The target is bacterial ribosome-binding factor A.

Target sequence: METTRQNKISRLIQKELSEIFLLQTKAMNGVLVSVSAVRISPDMSIARVYLSVFPSEKSQEIVKNINDNMKSIRFELGTRVRHQLRIIPELKFFVDDSLDYVERIDELLKK

Starting minibinder: SQYAKDLVRRRRLVISLARELRDAIMSGASLEEIESVADRLTNHSNIYTMMTKFVLQLLRENQ

Computed backbone of the complex, before any changes:
Amino acid sequence: METTRQNKISRLIQKELSEIFLLQTKAMNGVLVSVSAVRISPDMSIARVYLSVFPSEKSQEIVKNINDNMKSIRFELGTRVRHQLRIIPELKFFVDDSLDYVERIDELLKK
Amino acid sequence: SQYAKDLVRRRRLVISLARELRDAIMSGASLEEIESVADRLTNHSNIYTMMTKFVLQLLRENQ
Repeated sequence: METTRQNKISRLIQKELSEIFLLQTKAMNGVLVSVSAVRISPDMSIARVYLSVFPSEKSQEIVKNINDNMKSIRFELGTRVRHQLRIIPELKFFVDDSLDYVERIDELLKK
Repeated sequence: SQYAKDLVRRRRLVISLARELRDAIMSGASLEEIESVADRLTNHSNIYTMMTKFVLQLLRENQ
């Protein structure tokens, strides 16, 4: 379970990354990227960022491209939060699977 | 279409979280648990809203 400080940092990162991706979505061809969750490591060196890609068929491609551009995204995050965080974590981006999990649970409970 | 399928999947998650919030309140769960579920509900509701706005924008652009 994350501490209160970890939760606050995760929420900040989620908010700012969401704004960054929203601005980039206007430049993207028919794709919306949303941040579903951010989980920061206990030492705050790594933030795992889970992304929902719409349409979901493009998830693997888009997340790979975002990871390839991690340093640029981290730099932009840093400019937005530098007065709140002295150390900006490394970012690792993953496809969010929460919808798949819910569907699997629903399938198991359908009867 | 994939857009419609993804909207349905997101809506189902939002409904599930709303039910979970109601159940947590009715069962007397801790405030911390209730706040956690409420935060998740808010986040995925916002994502659903962004998805619907995005679909509307795509429809307008295809006129």

Every structure and every judgment of binding here is predicted by computation, and none has been measured.

The first step makes two replacements in the binder's first helix, R10Q and S16F. Arg10 hydrogen-bonds to the target's Ser52 and rests against its Leu99, while Ser16 has no stable partner. The pair comes out ahead in the prediction and becomes the parent, the design on which further replacements are made. Gln10 only grazes Leu99, but Phe16 lies against the target's Tyr101, Val102 and Ile105, and binder Leu13 gains contact with target Ser98. Covering that hydrophobic helix face plausibly helps, though neither replacement is tested alone.

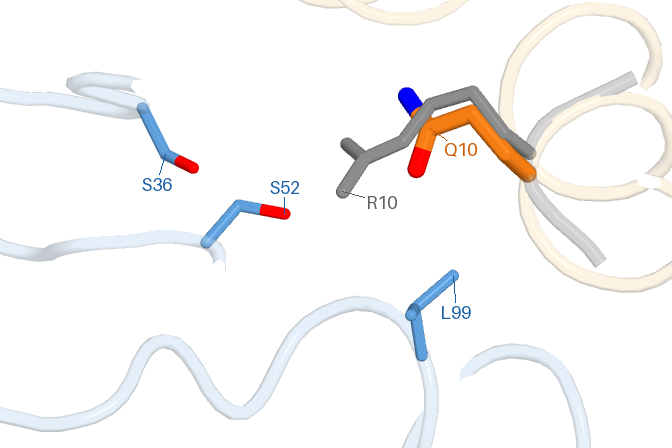
R10Q, with the old side chain in gray, the new one in orange, and target Ser36, Ser52 and Leu99 in blue. Here and below, any dashes link polar atoms that lie close in one sampled model; the description keeps to bonds found in a majority of the models.

F54W alters the second helix, where binder Phe54 nestles among the target's Thr25, Gly30, Val31, Leu32 and its own Phe54. The variant comes out behind. Tryptophan reaches the same residues, but binder Tyr3 loses its hydrogen bond to the Gly30 backbone, suggesting that the larger ring disturbs its surroundings.

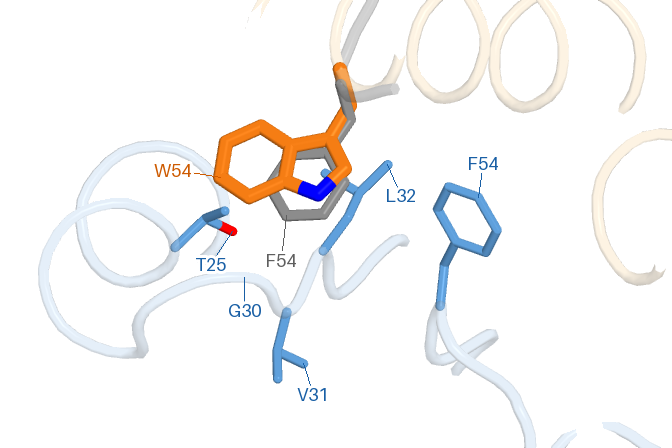
F54W beside target Thr25, Gly30, Val31, Leu32 and Phe54.

Next come Q2Y and D6T. Binder Gln2 touches target Pro55 and Glu57 and hydrogen-bonds to Ser56, while binder Asp6 meets target Phe54 and bonds to both the side chain and backbone of Ser56. The prediction puts this pair far behind. The binder cannot be placed reliably, so there are no new contacts to read, but disrupted bonding to Ser56 is a possible cause.

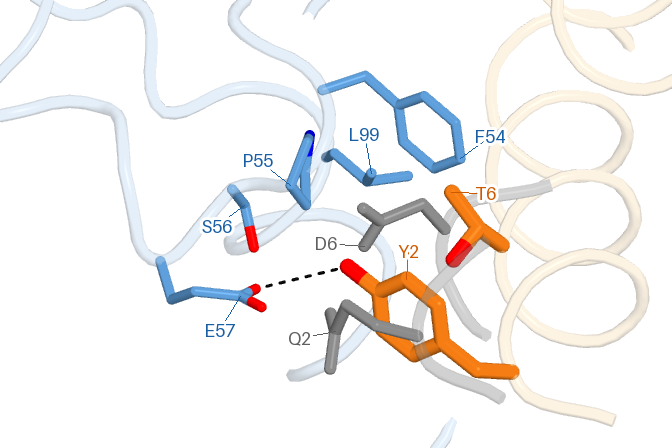
Q2Y and D6T near target Phe54, Pro55, Ser56 and Glu57.

R9F replaces a first-helix arginine that lies against target Leu99 and forms salt bridges with Asp100 and Glu103. It comes out behind the parent. Phe9 touches only Glu103, and the binder's Leu13 and Phe16 lose target Ser98 and Tyr101, respectively. An uncharged ring is probably a poor partner for this acidic patch.

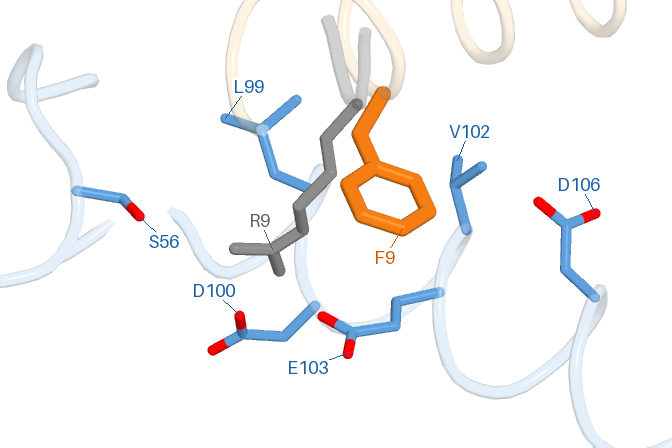
R9F with target Leu99, Asp100 and Glu103.

F16Q and N43H change both helices at once. Binder Phe16 covers target Tyr101, Val102 and Ile105, and binder Asn43 hydrogen-bonds to target Gln14. This variant falls far behind, with no dependable model of the complex. Losing the hydrophobic ring could be responsible, as could fitting a bulkier histidine beside Gln14.

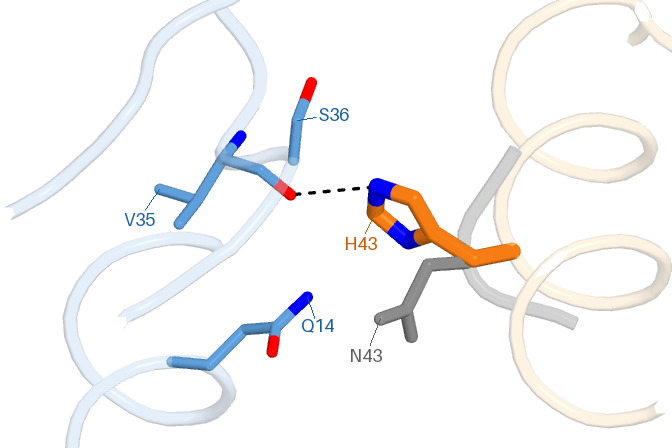
N43H near target Gln14, Val35 and Ser36.

H44T replaces a second-helix histidine that only brushes the target's Ser36, Asp96 and Ser98. In the prediction it comes out behind. Thr44 makes no lasting contact, and the loss of such faint contacts does not clearly explain the result.

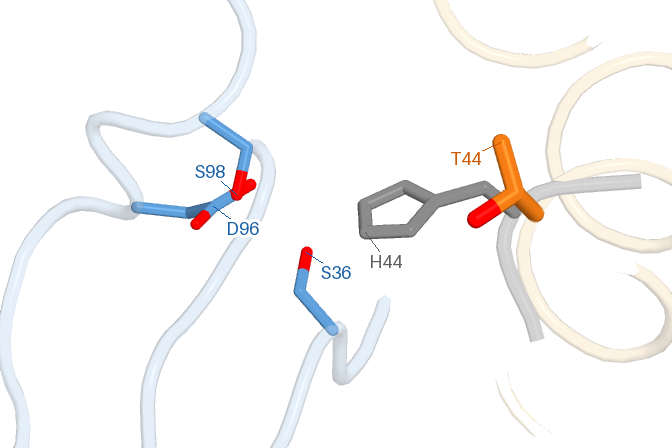
H44T with target Ser36, Asp96 and Ser98.

The next step combines F16M and F54Y, replacing the binder's rings on the target's Tyr101 helix and in the patch around its Leu32. The combination trails the parent. Met16 retains only target Val102. Tyr54 hydrogen-bonds to the backbone of target Gly30 and Val31 but loses Thr25 and Leu32, and binder Tyr3 gives up its bond to Gly30. The new polar contacts apparently do not repay the lost packing.

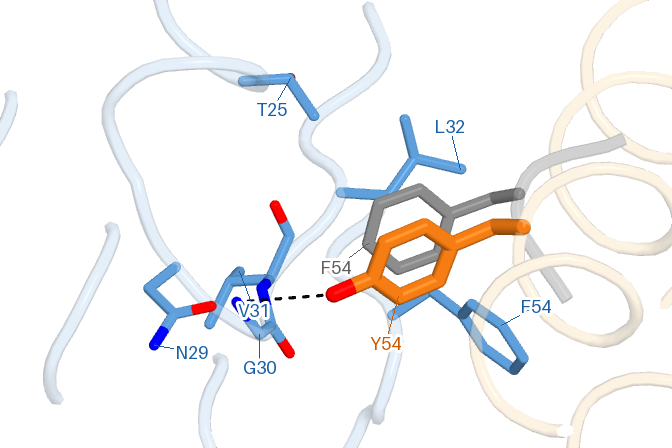
F54Y among target Thr25, Gly30, Val31, Leu32 and Phe54.

F54Y is now paired with V55L, at a neighboring valine that rests on target Phe54. This pair also comes out behind. Tyr54 keeps the phenylalanine's partners and adds the same backbone bonds, but Leu55 scarcely reaches target Phe54, and binder Phe16 loses target Tyr101. Either replacement could be at fault; added hydrogen bonds do not guarantee a better prediction.

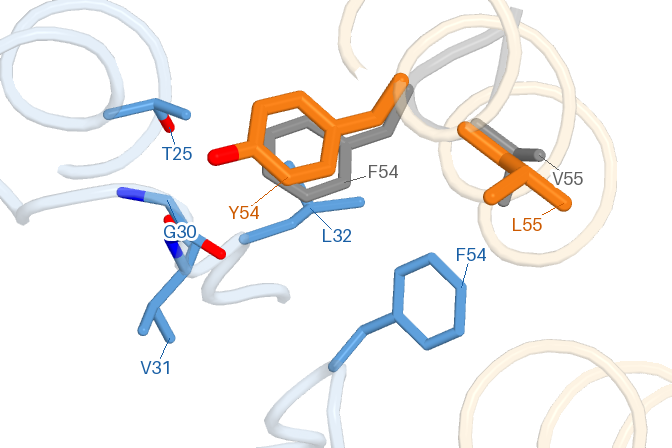
F54Y and V55L beside target Gly30, Val31, Leu32 and Phe54.

M51Q changes a second-helix methionine that leans on target Phe54. It comes out ahead and is carried into the new parent. Gln51 keeps that contact and binder Leu7 regains its own with the same ring, although binder Gln2 loses its bond to target Ser56 and binder Phe16 slips off target Tyr101. Glutamine may let the helices settle better around the ring, but the contacts give a mixed picture.

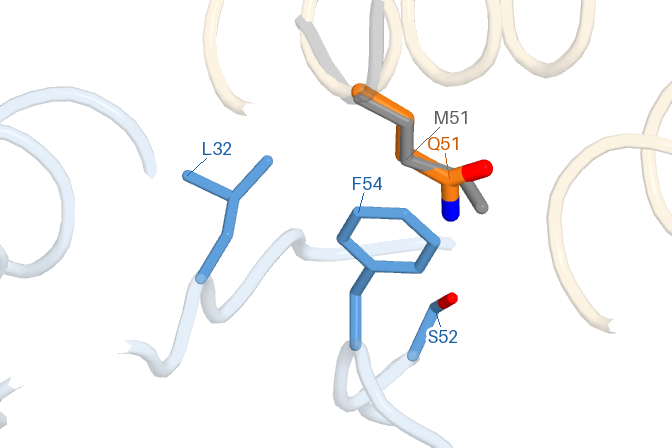
M51Q with target Leu32, Ser52 and Phe54.

L7T and Q10I follow in the first helix, where Leu7 contacts target Phe54 and Gln10 skims target Leu99. The result lands far behind the parent. Ile10 sits against Leu99 and binder Asp6 picks up target Pro55, but Thr7 hardly meets Phe54. A short, polar threonine may cover that ring poorly, though the isoleucine could also contribute.

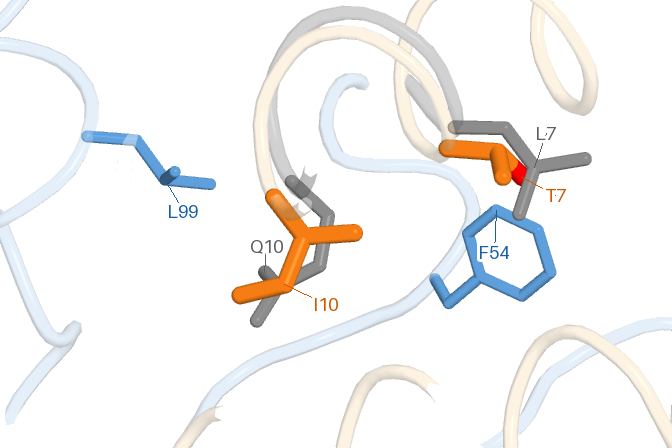
L7T and Q10I beside target Phe54 and Leu99.

Q10K and R12K replace residues with only glancing contacts, Gln10 to target Leu99 and Arg12 to target Val102 and Asp106. The prediction places them behind. Lys10 now rests on Leu99 and Lys12 forms a salt bridge with Asp106, so the contacts leave the setback unexplained.

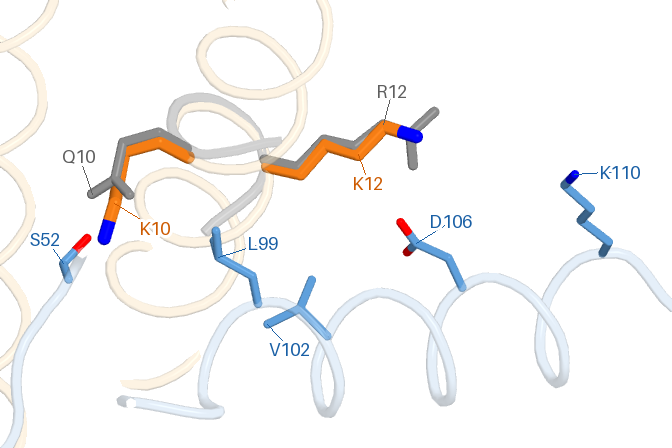
Q10K and R12K near target Leu99, Val102 and Asp106.

D6L and R9I exchange charged binder residues for hydrophobic ones. In this parent, Asp6 and Arg9 both hydrogen-bond to target Ser56, and Arg9 pairs with target Asp100 and Glu103. The variant comes out far behind. The binder shifts, with Leu6 on target Leu32 and Phe54 and Ile9 on target Leu99 and Glu103. It gains contacts along the target's Tyr101 helix, but its Gln2 and Tyr3 lose contacts around target Pro55. The lost polar bonds probably help fix the binder's position in a way that nonpolar packing cannot.

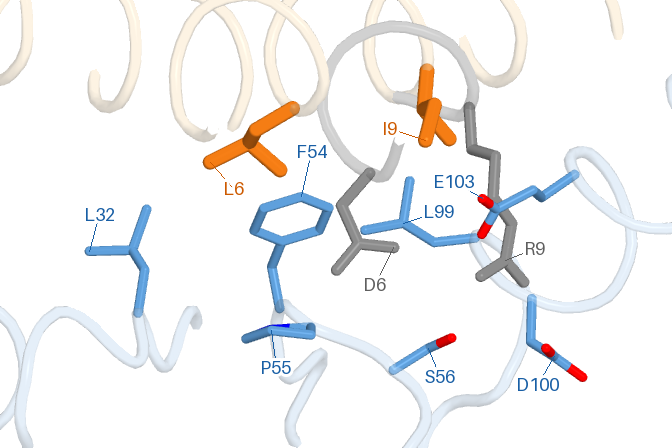
D6L and R9I with target Phe54, Ser56, Asp100 and Glu103.

E35D shortens a second-helix glutamate that has no regular partner on the target. It comes out about level, and the parent is retained. Asp35 is equally unengaged and keeps the charge, which likely explains why little changes.

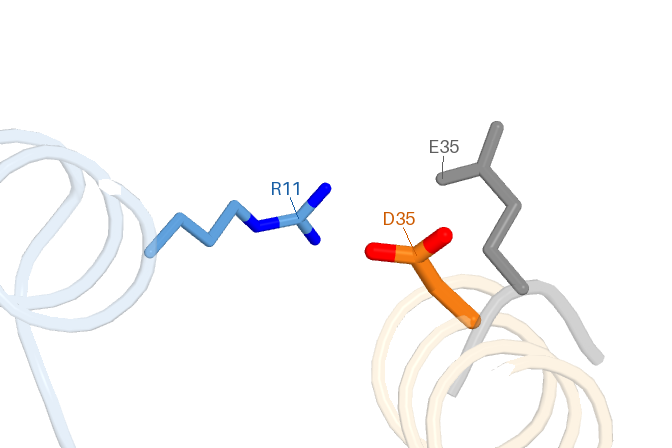
E35D and target Arg11.

Q51L revisits the binder glutamine lying against target Phe54. Leucine comes out behind. It touches target Leu32 as well as Phe54, and binder Ile47 also reaches that ring, but the binder's Tyr3 and Leu7 lose it, and its Asp6 sits less closely against target Ser56. A local gain in packing seems to come at the first helix's expense.

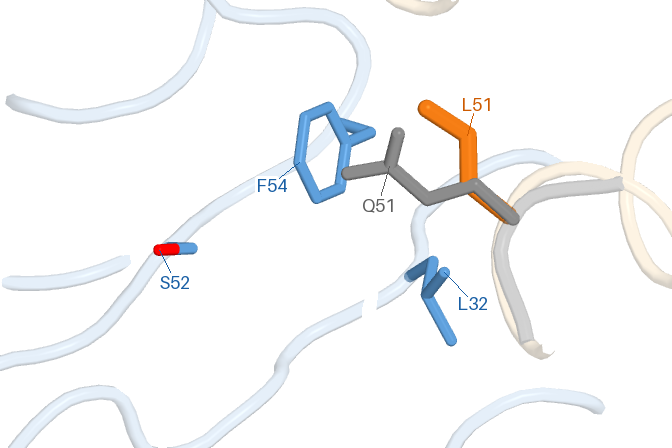
Q51L beside target Leu32, Ser52 and Phe54.

N43T and V55Y both lie in the second helix. Asn43 hydrogen-bonds to target Gln14 and the backbone of target Ser36, while Val55 contacts target Phe54. Together they come out ahead in the prediction and form the new parent. Thr43 rests against Ser36 without those bonds, and Tyr55 meets Phe54. Contact between aromatic rings may help, but the credit cannot be divided between the replacements.

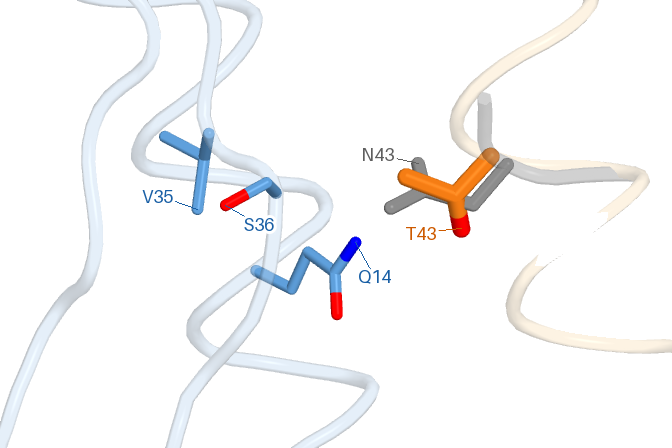
N43T near target Gln14, Val35 and Ser36.

F54W is tried on this parent, whose Phe54 still sits among target Thr25, Gly30, Val31, Leu32 and Phe54. Again it comes out behind. Trp54 keeps those partners, but this time binder Met50 loses target Leu22, another hint that the extra bulk displaces neighbors.

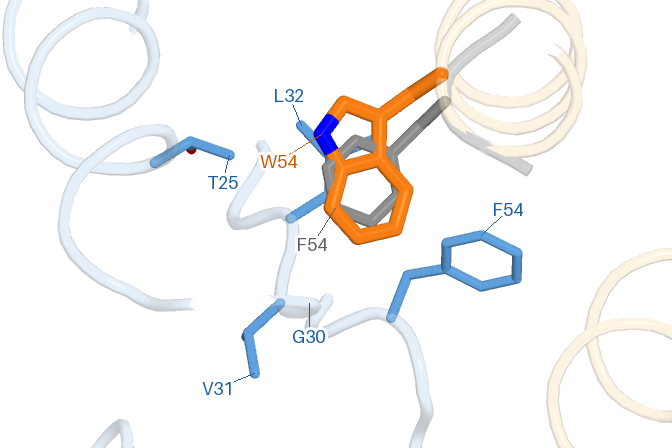
F54W with target Thr25, Gly30, Val31, Leu32 and Phe54.

The best design carries R10Q, S16F, N43T, M51Q and V55Y. It comes out far ahead of the start in the prediction, with a confidently modelled interface.

Final sequence: SQYAKDLVRQRRLVIFLARELRDAIMSGASLEEIESVADRLTTHSNIYTMQTKFYLQLLRENQ

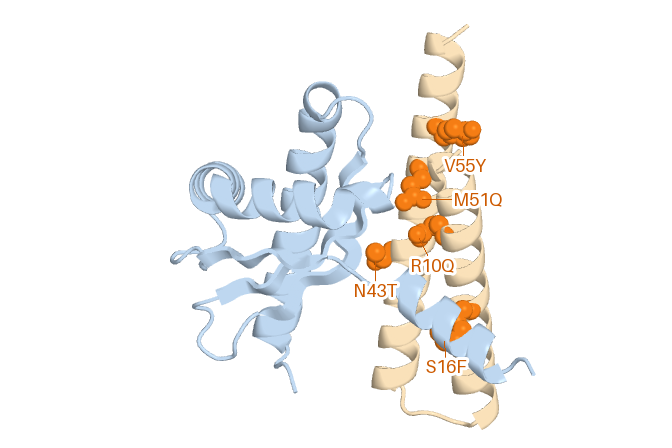
The final complex, with the target in pale blue, the binder in pale orange and side chains that differ from the start as orange spheres.

The predictions favor a binder that surrounds the target's Phe54, here with Tyr3, Leu7, Gln51, Phe54 and Tyr55. At binder position 54 they prefer phenylalanine to tryptophan, and neither pairing with tyrosine helps. At position 51, glutamine does better than the more hydrophobic methionine or leucine. Beside this cluster they favor polar anchors, with Asp6 bonding to target Ser56 and Arg9 facing target Asp100 and Glu103.

On the evidence of paired replacements, the predictions also favor an aromatic ring at binder position 16 against target Tyr101 and Val102, glutamine at 10, and threonine at 43 beside target Ser36. They argue against making the charged anchors hydrophobic, shrinking His44 or probably Leu7, and adding contacts at one position that cost its neighbors theirs.